Engineer: The target is the DUF6318 domain-containing protein from Knoellia remsis: MTSRFRYAVLGAGVALAVAGCNGSKDTPTTSTSPTSMTSSPTGSATGSASASPTPSPTGTFTVPRAATQNTDEGAKAFAKWVVEEADRAYVNVDSSVFQALGEPGCKGCEVTIKAIEKNRAAGHRQVAPSITVDDVGINPSQGGDEVRATAYVSQKAVDSVDATGKVVGRTPVDKFKVEASLIWKEGTWRIANLLIGS

The starting binder is a nanobody: QVQLQESGGGLVQAGGSLRLSCAASGTIFKGGRMGWYRQAPGKERELVASIYIDGDTSYADSVKGRFTISRDNAKNTVYLQMNSLKPEDTAVYYCAVFNGFFAFWGLDYIYWGQGTQVTVSS

Predicted structure:
């Protein structure tokens, strides 16, 4: 049995990772993007709305299969993916992952969402991904439901631009760690917090 | 706004030492990573050393064993002790303070000092 995660809009939410889903298929279209964003596997999406009072996000994403199991390896894969998604959020100007998967009180999620909205309002974007996740470790258990992971990250210099293509910033060459606090909830990992060495 | 005041740069002979300091003032600083970065002409701005609120540190490979970062949380000040200086350490050194969360993407969450020149003659 495998857990499947299906997400097209925030609030569909809880999916199990399920192996053996339908093959995806390119649609032959002449000029339009599909209204469905990603080829989500068909799964049961009903009955899962761990939604807060906030509306569903507008973007789509797919949690990697490796990140869909309640294991240390699943937690590591999820932490890696979340850190990569934080970087991609600046490129795509899209905070949907953090809106959908952030727990109430995730300060790192809130800061990320606000930064992306500020960039959207200003017409700013990072031109390419800037990071590589070099390694992820699971921190010792502290009792309770949270799994704490530490991601070790390398960053390269990448421009951010405004709507006209003018450079408005540039990331430094860097190495740092990100601490991700994760909770397994209704068949999926959620982000309890995301911090840089607090 | 956060303001950063750097000091301690200058000219030194190879093998010498310098100590940089950077005092942070302003409305927000708590919980943030602090660090020193450098930029030589024609090169990218790069990490030299950083220190987290819990005292954990990170160093560029090129400075390990020669440079030591420390912080005084009561004074909101970060220090870089630079020993065994080499000509390739010549650069403008920048203090950086982060907002304690995802402060390194987006640039809006990194506060930079004006930079202090370090020049190492052979």
């Amino acid at each position: 049995m495998t857990s499947r995660f299906r997400y097209a809009v925030l609030g569909a939410g809880v999916a199990l990772a399920v192996a053996g889903c339908n093959g995806s298929k390119d649609t032959p279209t002449t000029s339009t993007s599909p209204t469905s964003m990603t080829s989500s596997p068909t799964g049961s999406a009903t009955g899962s709305a761990s939604a807060s009072p906030t509306p569903s996000p507008t973007g789509t994403f797919t949690v990697p299969r490796a990140a869909t199991q309640n294991t240390d390896e699943g937690a590591k894969a999820f932490a890696k993916w979340v850190v990569e998604e934080a970087d991609r959020a600046y490129v795509n100007v899209d905070s949907s992952v953090f809106q959908a998967l952030g727990e109430p009180g995730c300060k790192g999620c809130e800061v990320t969402i606000k930064a992306i909205e500020k960039n959207r309002a200003a017409g700013h974007r990072q031109v390419a991904p800037s990071i590589t996740v070099d390694d992820v470790g699971i921190n010792p258990s502290q009792g309770g439901d949270e799994v704490r992971a530490t991601a070790y990250v390398s960053q390269k210099a990448v421009d951010s631009v405004d709507a006209t293509g003018k450079v408005v910033g540039r990331t430094p060459v860097d190495k740092f760690k990100v601490e991700a606090s994760l909770i397994w909830k209704e068949g999926t990992w959620r982000i309890a917090n995301l911090l840089i060495g607090s | 706004q956060v303001q950063l005041q750097e000091s301690g740069g200058g000219l030194v002979q190879a093998g010498g030492s310098l100590r940089l300091s950077c005092a942070a003032s302003g409305t927000i600083f708590k919980g943030g990573r602090m660090g020193w970065y450098r930029q030589a002409p024609g090169k990218e701005r790069e990490l030299v050393a950083s220190i987290y609120i819990d005292g954990d540190t990170s160093y560029a490979d090129s400075v390990k064993g020669r440079f030591t970062i420390s912080r005084d949380n009561a004074k909101n000040t970060v220090y870089l002790q630079m020993n065994s200086l080499k000509p390739e350490d010549t650069a403008v050194y920048y203090c950086a303070v982060f907002n304690g969360f995802f402060a390194f993407w987006g640039l809006d969450y990194i506060y930079w000092g004006q930079g202090t020149q370090v020049t190492v003659s052979s």

Where does it sit?

Analyst: Its framework pairs backbones with target Val173. CDR1 Arg33 and CDR2 Asp56 form salt bridges with target Asp174 and Lys177, while CDR3 covers a largely hydrophobic patch around target Ala86, Tyr90 and Ile196. Numbering runs sequentially along each chain, not by an antibody scheme. All structures and outcomes here are computed, with none confirmed by experiment.

Engineer: The first round changes the binder with Gly32Asn in CDR1, Ser58Ile in CDR2 and Trp105Pro in CDR3. What happens?

Analyst: Predicted affinity is higher, making this the best design so far. Ile58 packs against target Lys175 and Phe176, where serine only grazed the lysine. The pose shifts, Trp105's packing around target Tyr90 disappears, and neither Pro105 nor Asn32 makes steady contact. Isoleucine's larger nonpolar surface may help, but no change is isolated.

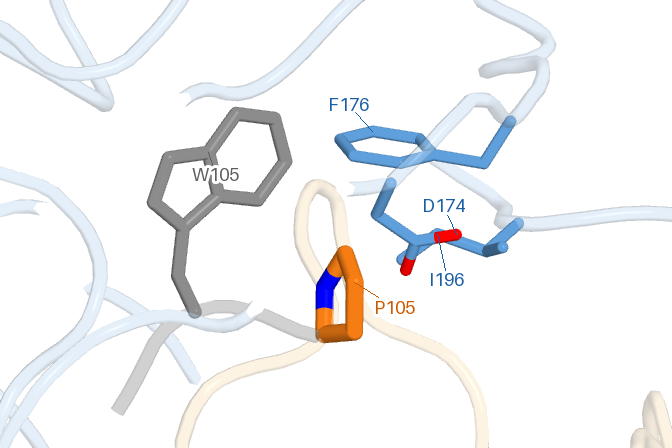
Trp105Pro with target Asp174, Phe176 and Ile196, showing the old side chain in gray, the new in orange and the target in blue. Only one of the repeated predictions is pictured each time, with dashes for its possible hydrogen bonds; only those that persist from model to model count as bonds in the text.

Engineer: Building on that, what about Gly100Ser, Ala103Leu and Asp108Arg in CDR3?

Analyst: The set is computed to be unfavorable. Ser100 brushes target Ile196 and Leu103 reaches target Val111, but reversing the charge at 108 trades a salt bridge with target Lys118 for one with Asp174. That rearrangement may cost more than it returns.

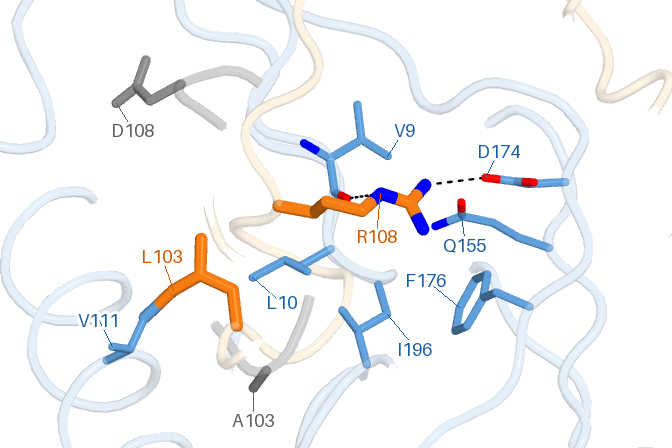
Asp108Arg and Ala103Leu with target Val111, Asp174 and Ile196.

Engineer: And Arg33Val, CDR2's Tyr52Leu and CDR3's Tyr109Ser?

Analyst: Predicted affinity is far lower, and no reliable pose emerges. Valine cannot replace Arg33's salt bridge, leucine cannot form Tyr52's hydrogen bond to the target Lys177 backbone, and serine offers less than Tyr109 to target Val111. Any of these could matter.

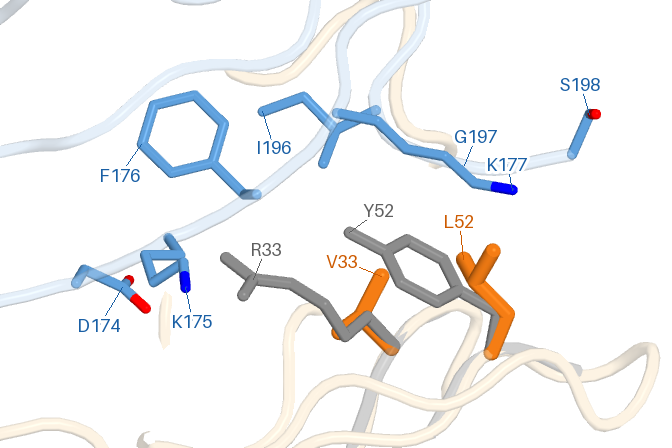
Tyr52Leu and Arg33Val with target Asp174, Lys177 and Ile196.

Engineer: How do Tyr52Lys, Ile58Asp and CDR3's Phe102Ile fare?

Analyst: They are far inferior by the score, with the placement uncertain. Charges replace two residues that packed along target Lys175 to Lys177, plausibly a poor exchange. Position 102 also loses the ring that lay against target Ile196.

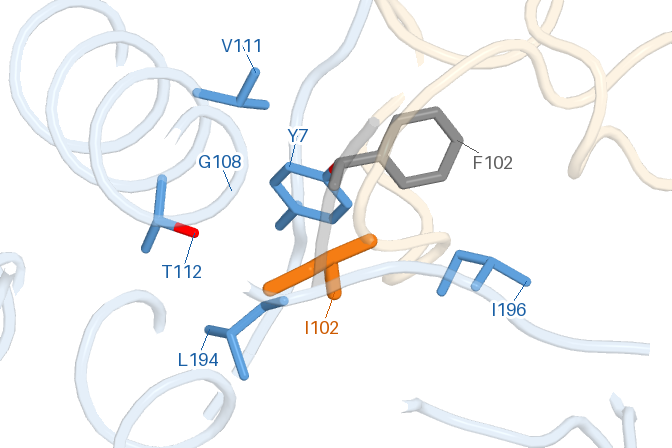
Phe102Ile with target Val111, Leu194 and Ile196.

Engineer: What about Gly100Ser, Phe101Tyr and Phe102Gly in CDR3?

Analyst: This combination is superior by the score and becomes the best design so far. Both phenylalanines' packing, on target Lys107, Leu195 and Ile196, is gone, and the replacements make only glancing contacts. However, the pose shifts and binder Ile53 gains a backbone hydrogen bond with target Ser198. Binder Phe104 now sits among hydrophobic side chains, and Pro105 rests against target Ala86 and Tyr90. Glycine's flexibility may let the loop settle differently.

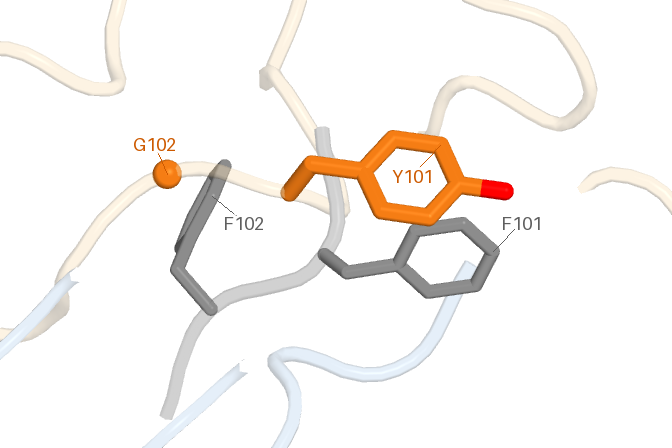
Phe102Gly and Phe101Tyr, with no target residue near enough to draw.

Engineer: From that design, what do Asn99Phe, Phe104Gly and Asp108Arg do in CDR3?

Analyst: They are computed to be strongly unfavorable. Position 99 makes no steady contact either way. Glycine gives up Phe104's packing on target Val83, Ala86, Val178, Leu194 and Ile196, and Arg108 again leaves target Lys118 for Asp174. Both losses may contribute.

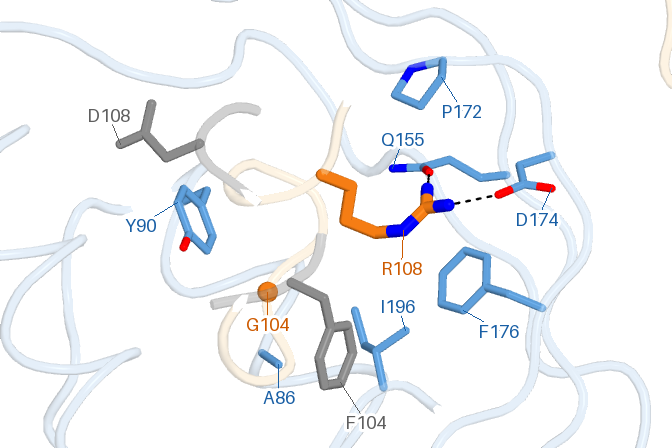
Phe104Gly and Asp108Arg with target Ala86, Asp174 and Ile196.

Engineer: Suppose Phe104Gly comes with Ala103Leu and Leu107Ala, also in CDR3?

Analyst: Predicted affinity is lower. Leu103 takes over much of Phe104's patch but loses alanine's backbone hydrogen bond to target Tyr90. Ala107 gives up leucine's contacts with target Gly169, Arg170 and Thr171. Refilling the patch apparently does not compensate.

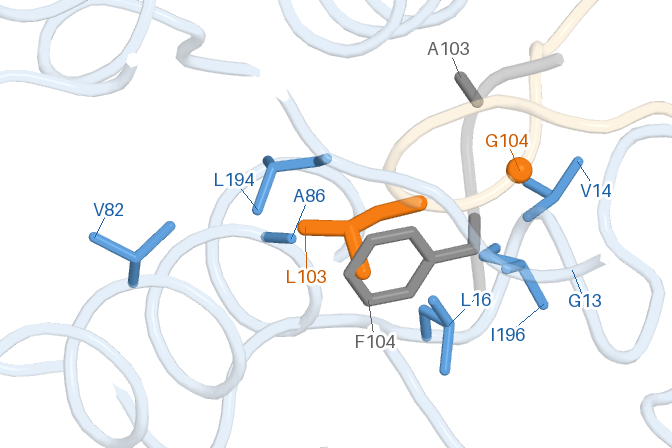
Ala103Leu and Phe104Gly with target Ala86, Leu194 and Ile196.

Engineer: And Ala103Leu, Leu107Ala and Asp108Arg, keeping Phe104?

Analyst: That variant is inferior by the score. Leu103 occupies target Val178 and Leu194 while Phe104 loses them, suggesting competition for one space. Ala107 swaps leucine's packing for a backbone hydrogen bond to target Tyr90, and Arg108 turns to target Asp174.

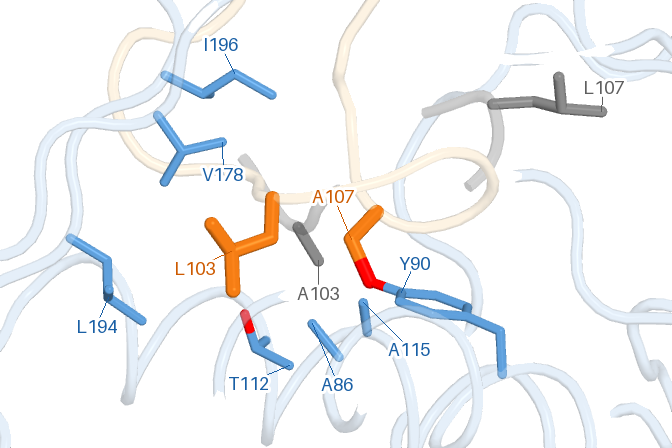
Ala103Leu and Leu107Ala with target Tyr90, Val178 and Leu194.

Engineer: What if Leu107 stays, with Ala103Leu, Phe104Gly and Asp108Arg?

Analyst: The result is computed to be unfavorable. Leu103 keeps the hydrogen bond to target Tyr90 and touches Ala86 and Ile196, covering only part of what Phe104 did. Arg108 forms no salt bridge, so both packing and charge pairing look poorer.

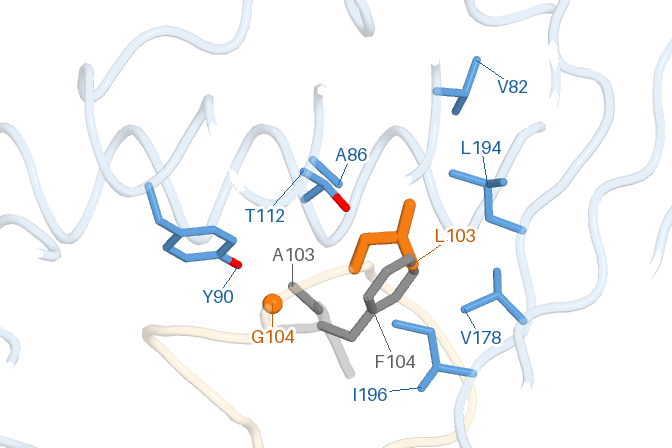
Ala103Leu and Phe104Gly with target Ala86, Tyr90 and Ile196.

Engineer: How about CDR1's Gly31Asp with CDR3's Gly106Ser and Leu107Val?

Analyst: Predicted affinity drops. Asp31, like glycine, only skims the target's C-terminus. Ser106 leans more on target Tyr90, but the shorter Val107 hardly reaches target Arg170 and Thr171. Binder Arg33 also loses its salt bridge in the shifted pose, which may add to the cost.

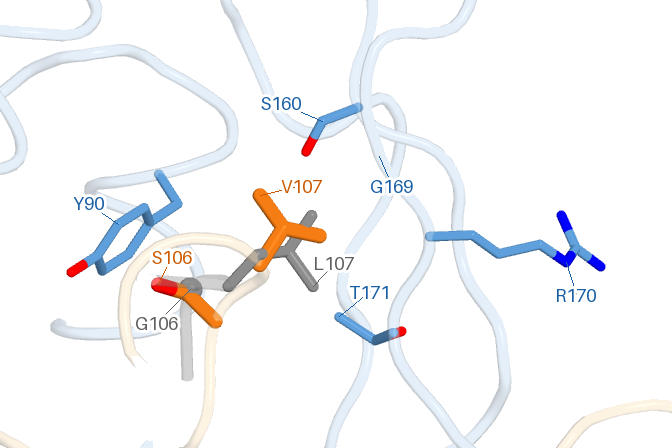
Leu107Val and Gly106Ser with target Tyr90, Arg170 and Thr171.

Engineer: What comes of Ala103Ser, Phe104Tyr and Pro105Glu?

Analyst: They are far inferior by the score, and the binder adopts a different pose. Ser103 just grazes target Val111, while Tyr104 and Glu105 hold no steady contact. Added polarity probably suits this patch poorly, and glutamate could be repelled by target Asp87, which proline touched.

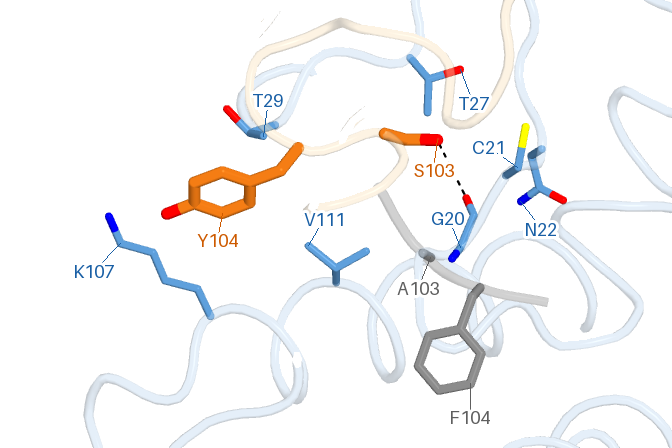
Phe104Tyr and Ala103Ser with target Cys21, Lys107 and Val111.

Engineer: And CDR2's Ser50Leu with Ser100Tyr and Leu107Ile?

Analyst: Predicted affinity falls sharply, with no dependable pose. The serines lay lightly against target Lys175 and the C-terminus, and Leu107 packed around target Arg170. Crowding is possible, but the contacts do not identify a cause.

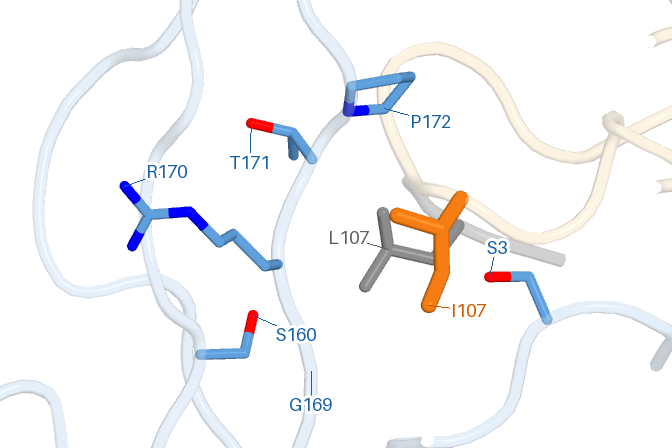
Leu107Ile with target Gly169, Arg170 and Thr171.

Engineer: What about Tyr52Arg, Asp56Ile and Gly102Ile?

Analyst: These are computed to be highly unfavorable, leaving the placement unresolved. Target Lys177 loses both its tyrosine and its aspartate partner and is offered another positive charge, a likely mismatch. Isoleucine may also stiffen the loop where glycine brushed target Val111.

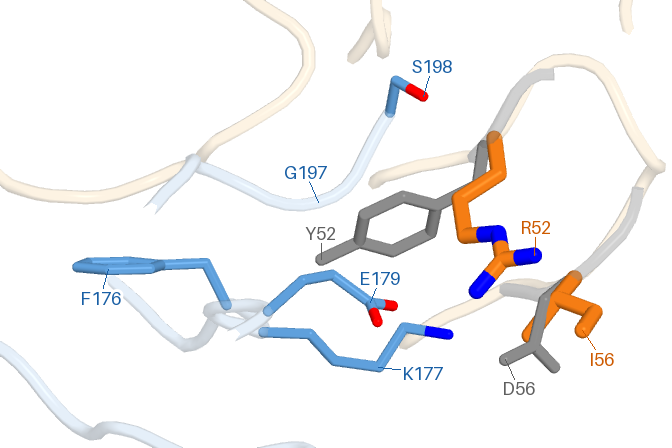
Tyr52Arg and Asp56Ile with target Phe176, Lys177 and Glu179.

Engineer: How do Tyr52Trp, Ala103Phe and Pro105Arg compare?

Analyst: By the score they are far inferior. Trp52 still packs on target Lys177 but lacks tyrosine's hydrogen bond, and Phe103 loses alanine's contacts. Arg105 gains a salt bridge with target Asp87, yet the pose shifts and framework Tyr37 and Glu44 lose packing, which may outweigh it.

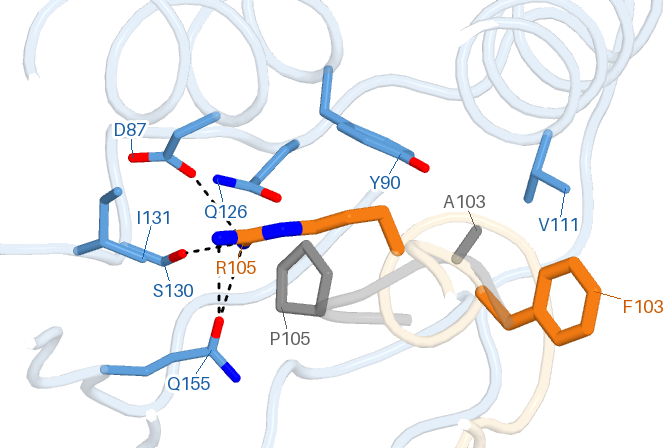
Pro105Arg and Ala103Phe with target Asp87, Tyr90 and Gln155.

Engineer: And Tyr52Arg with Ile58Val and Asp108Tyr?

Analyst: Predicted affinity is much lower, and no trustworthy pose appears. Arginine again replaces the ring beside target Lys177, valine offers less surface to target Phe176, and tyrosine cannot form a salt bridge with target Lys118. Their effects cannot be separated.

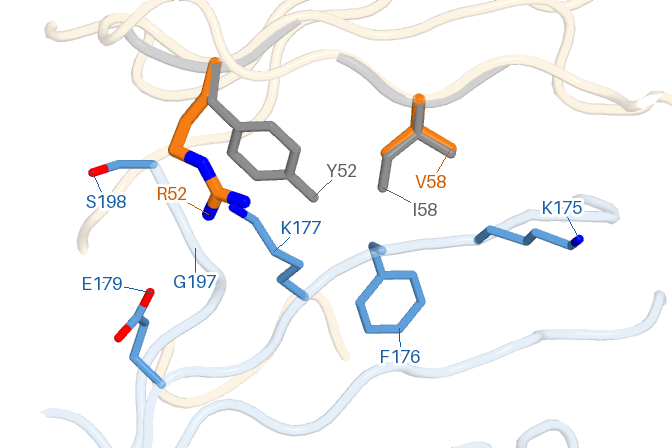
Tyr52Arg and Ile58Val with target Lys175, Phe176 and Lys177.

Engineer: What do Ile58Asn, Ser100Tyr and Phe104Gly give?

Analyst: The score is about level, so the best design so far stands. Asn58 and Gly104 shed most of their predecessors' packing, but Tyr100 lies against target Leu195 and forms backbone hydrogen bonds with Ile196 and Gly197, where serine made only light contact. Those gains may offset the losses.

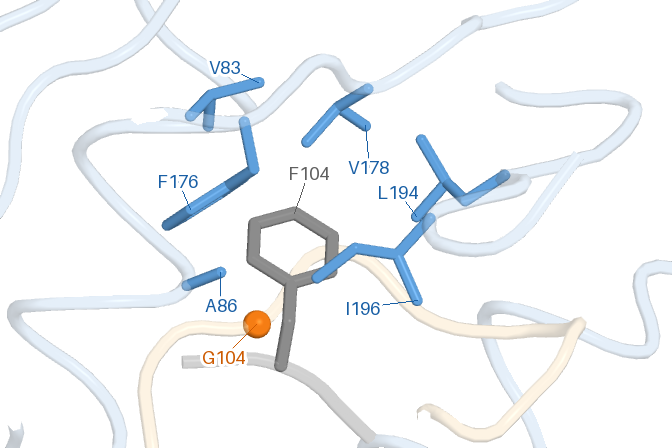
Phe104Gly with target Val83, Val178 and Leu194.

Engineer: What about Tyr52Gly, Tyr101Val and Leu107Arg?

Analyst: Together they are computed to be unfavorable. Gly52 gives up tyrosine's hold on target Lys177, although Val101 gains packing on target Lys107 and Leu195. Arg107 leaves leucine's site to pair with target Asp174 while binder Arg33 loses that bridge, so the arginines may compete.

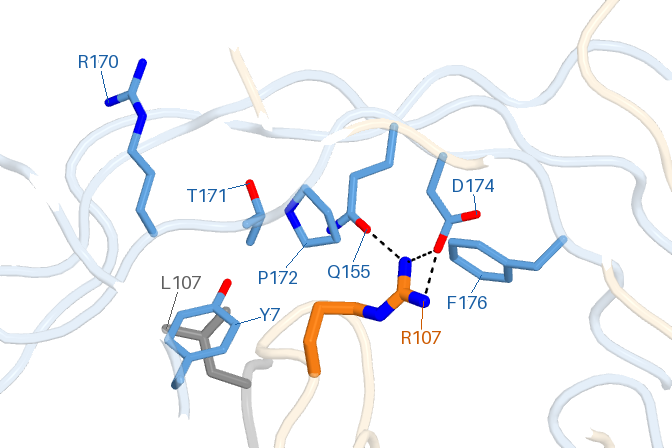
Leu107Arg with target Gln155, Pro172 and Asp174.

Engineer: And Arg33Thr, Ser100Leu and Gly102Ile?

Analyst: Predicted affinity is far lower. Leu100 gains a backbone hydrogen bond with target Ile196, and Ile102 packs on target Val111. Threonine, however, loses arginine's bonds to target Asp174 and the Lys175 backbone, plausibly an important anchor, and the pose shifts.

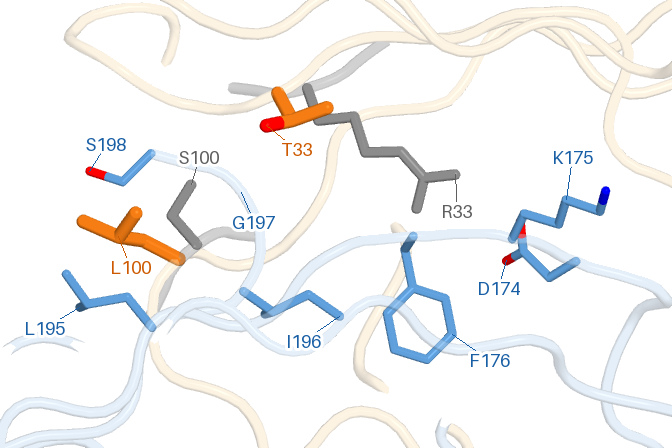
Arg33Thr and Ser100Leu with target Asp174, Lys175 and Ile196.

Engineer: Which design is best overall?

Analyst: The fifth round's, which carries Gly32Asn, Ser58Ile, Gly100Ser, Phe101Tyr, Phe102Gly and Trp105Pro. Its interface is confidently modelled, and its predicted affinity exceeds the starting binder's: QVQLQESGGGLVQAGGSLRLSCAASGTIFKGNRMGWYRQAPGKERELVASIYIDGDTIYADSVKGRFTISRDNAKNTVYLQMNSLKPEDTAVYYCAVFNSYGAFPGLDYIYWGQGTQVTVSS

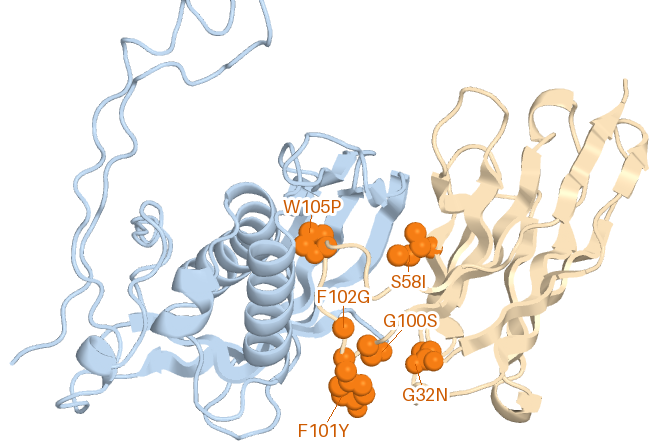
The whole final complex, with the target pale blue, the binder pale orange and side chains that differ from the start as orange spheres.

Engineer: So what does this target want from a binder?

Analyst: The predictions favor a binder that follows the target from Val173 to Lys177, using framework backbone pairing, positive Arg33, negative Asp56, nonpolar Ile58, and Tyr52 with both ring and hydroxyl. In CDR3 they favor small Ala103, hydrophobic Phe104 and Pro105 on the patch around target Ala86, Leu107 beside target Arg170, and negative Asp108 facing target Lys118. Losing Phe104 appears tolerable only alongside new contacts such as Tyr100's.

They disfavor replacing Arg33 or Tyr52, enlarging position 103, making 103 to 105 polar, and adding arginines at 107 or 108 that turn toward target Asp174. Because the changes come in groups, each preference remains an inference.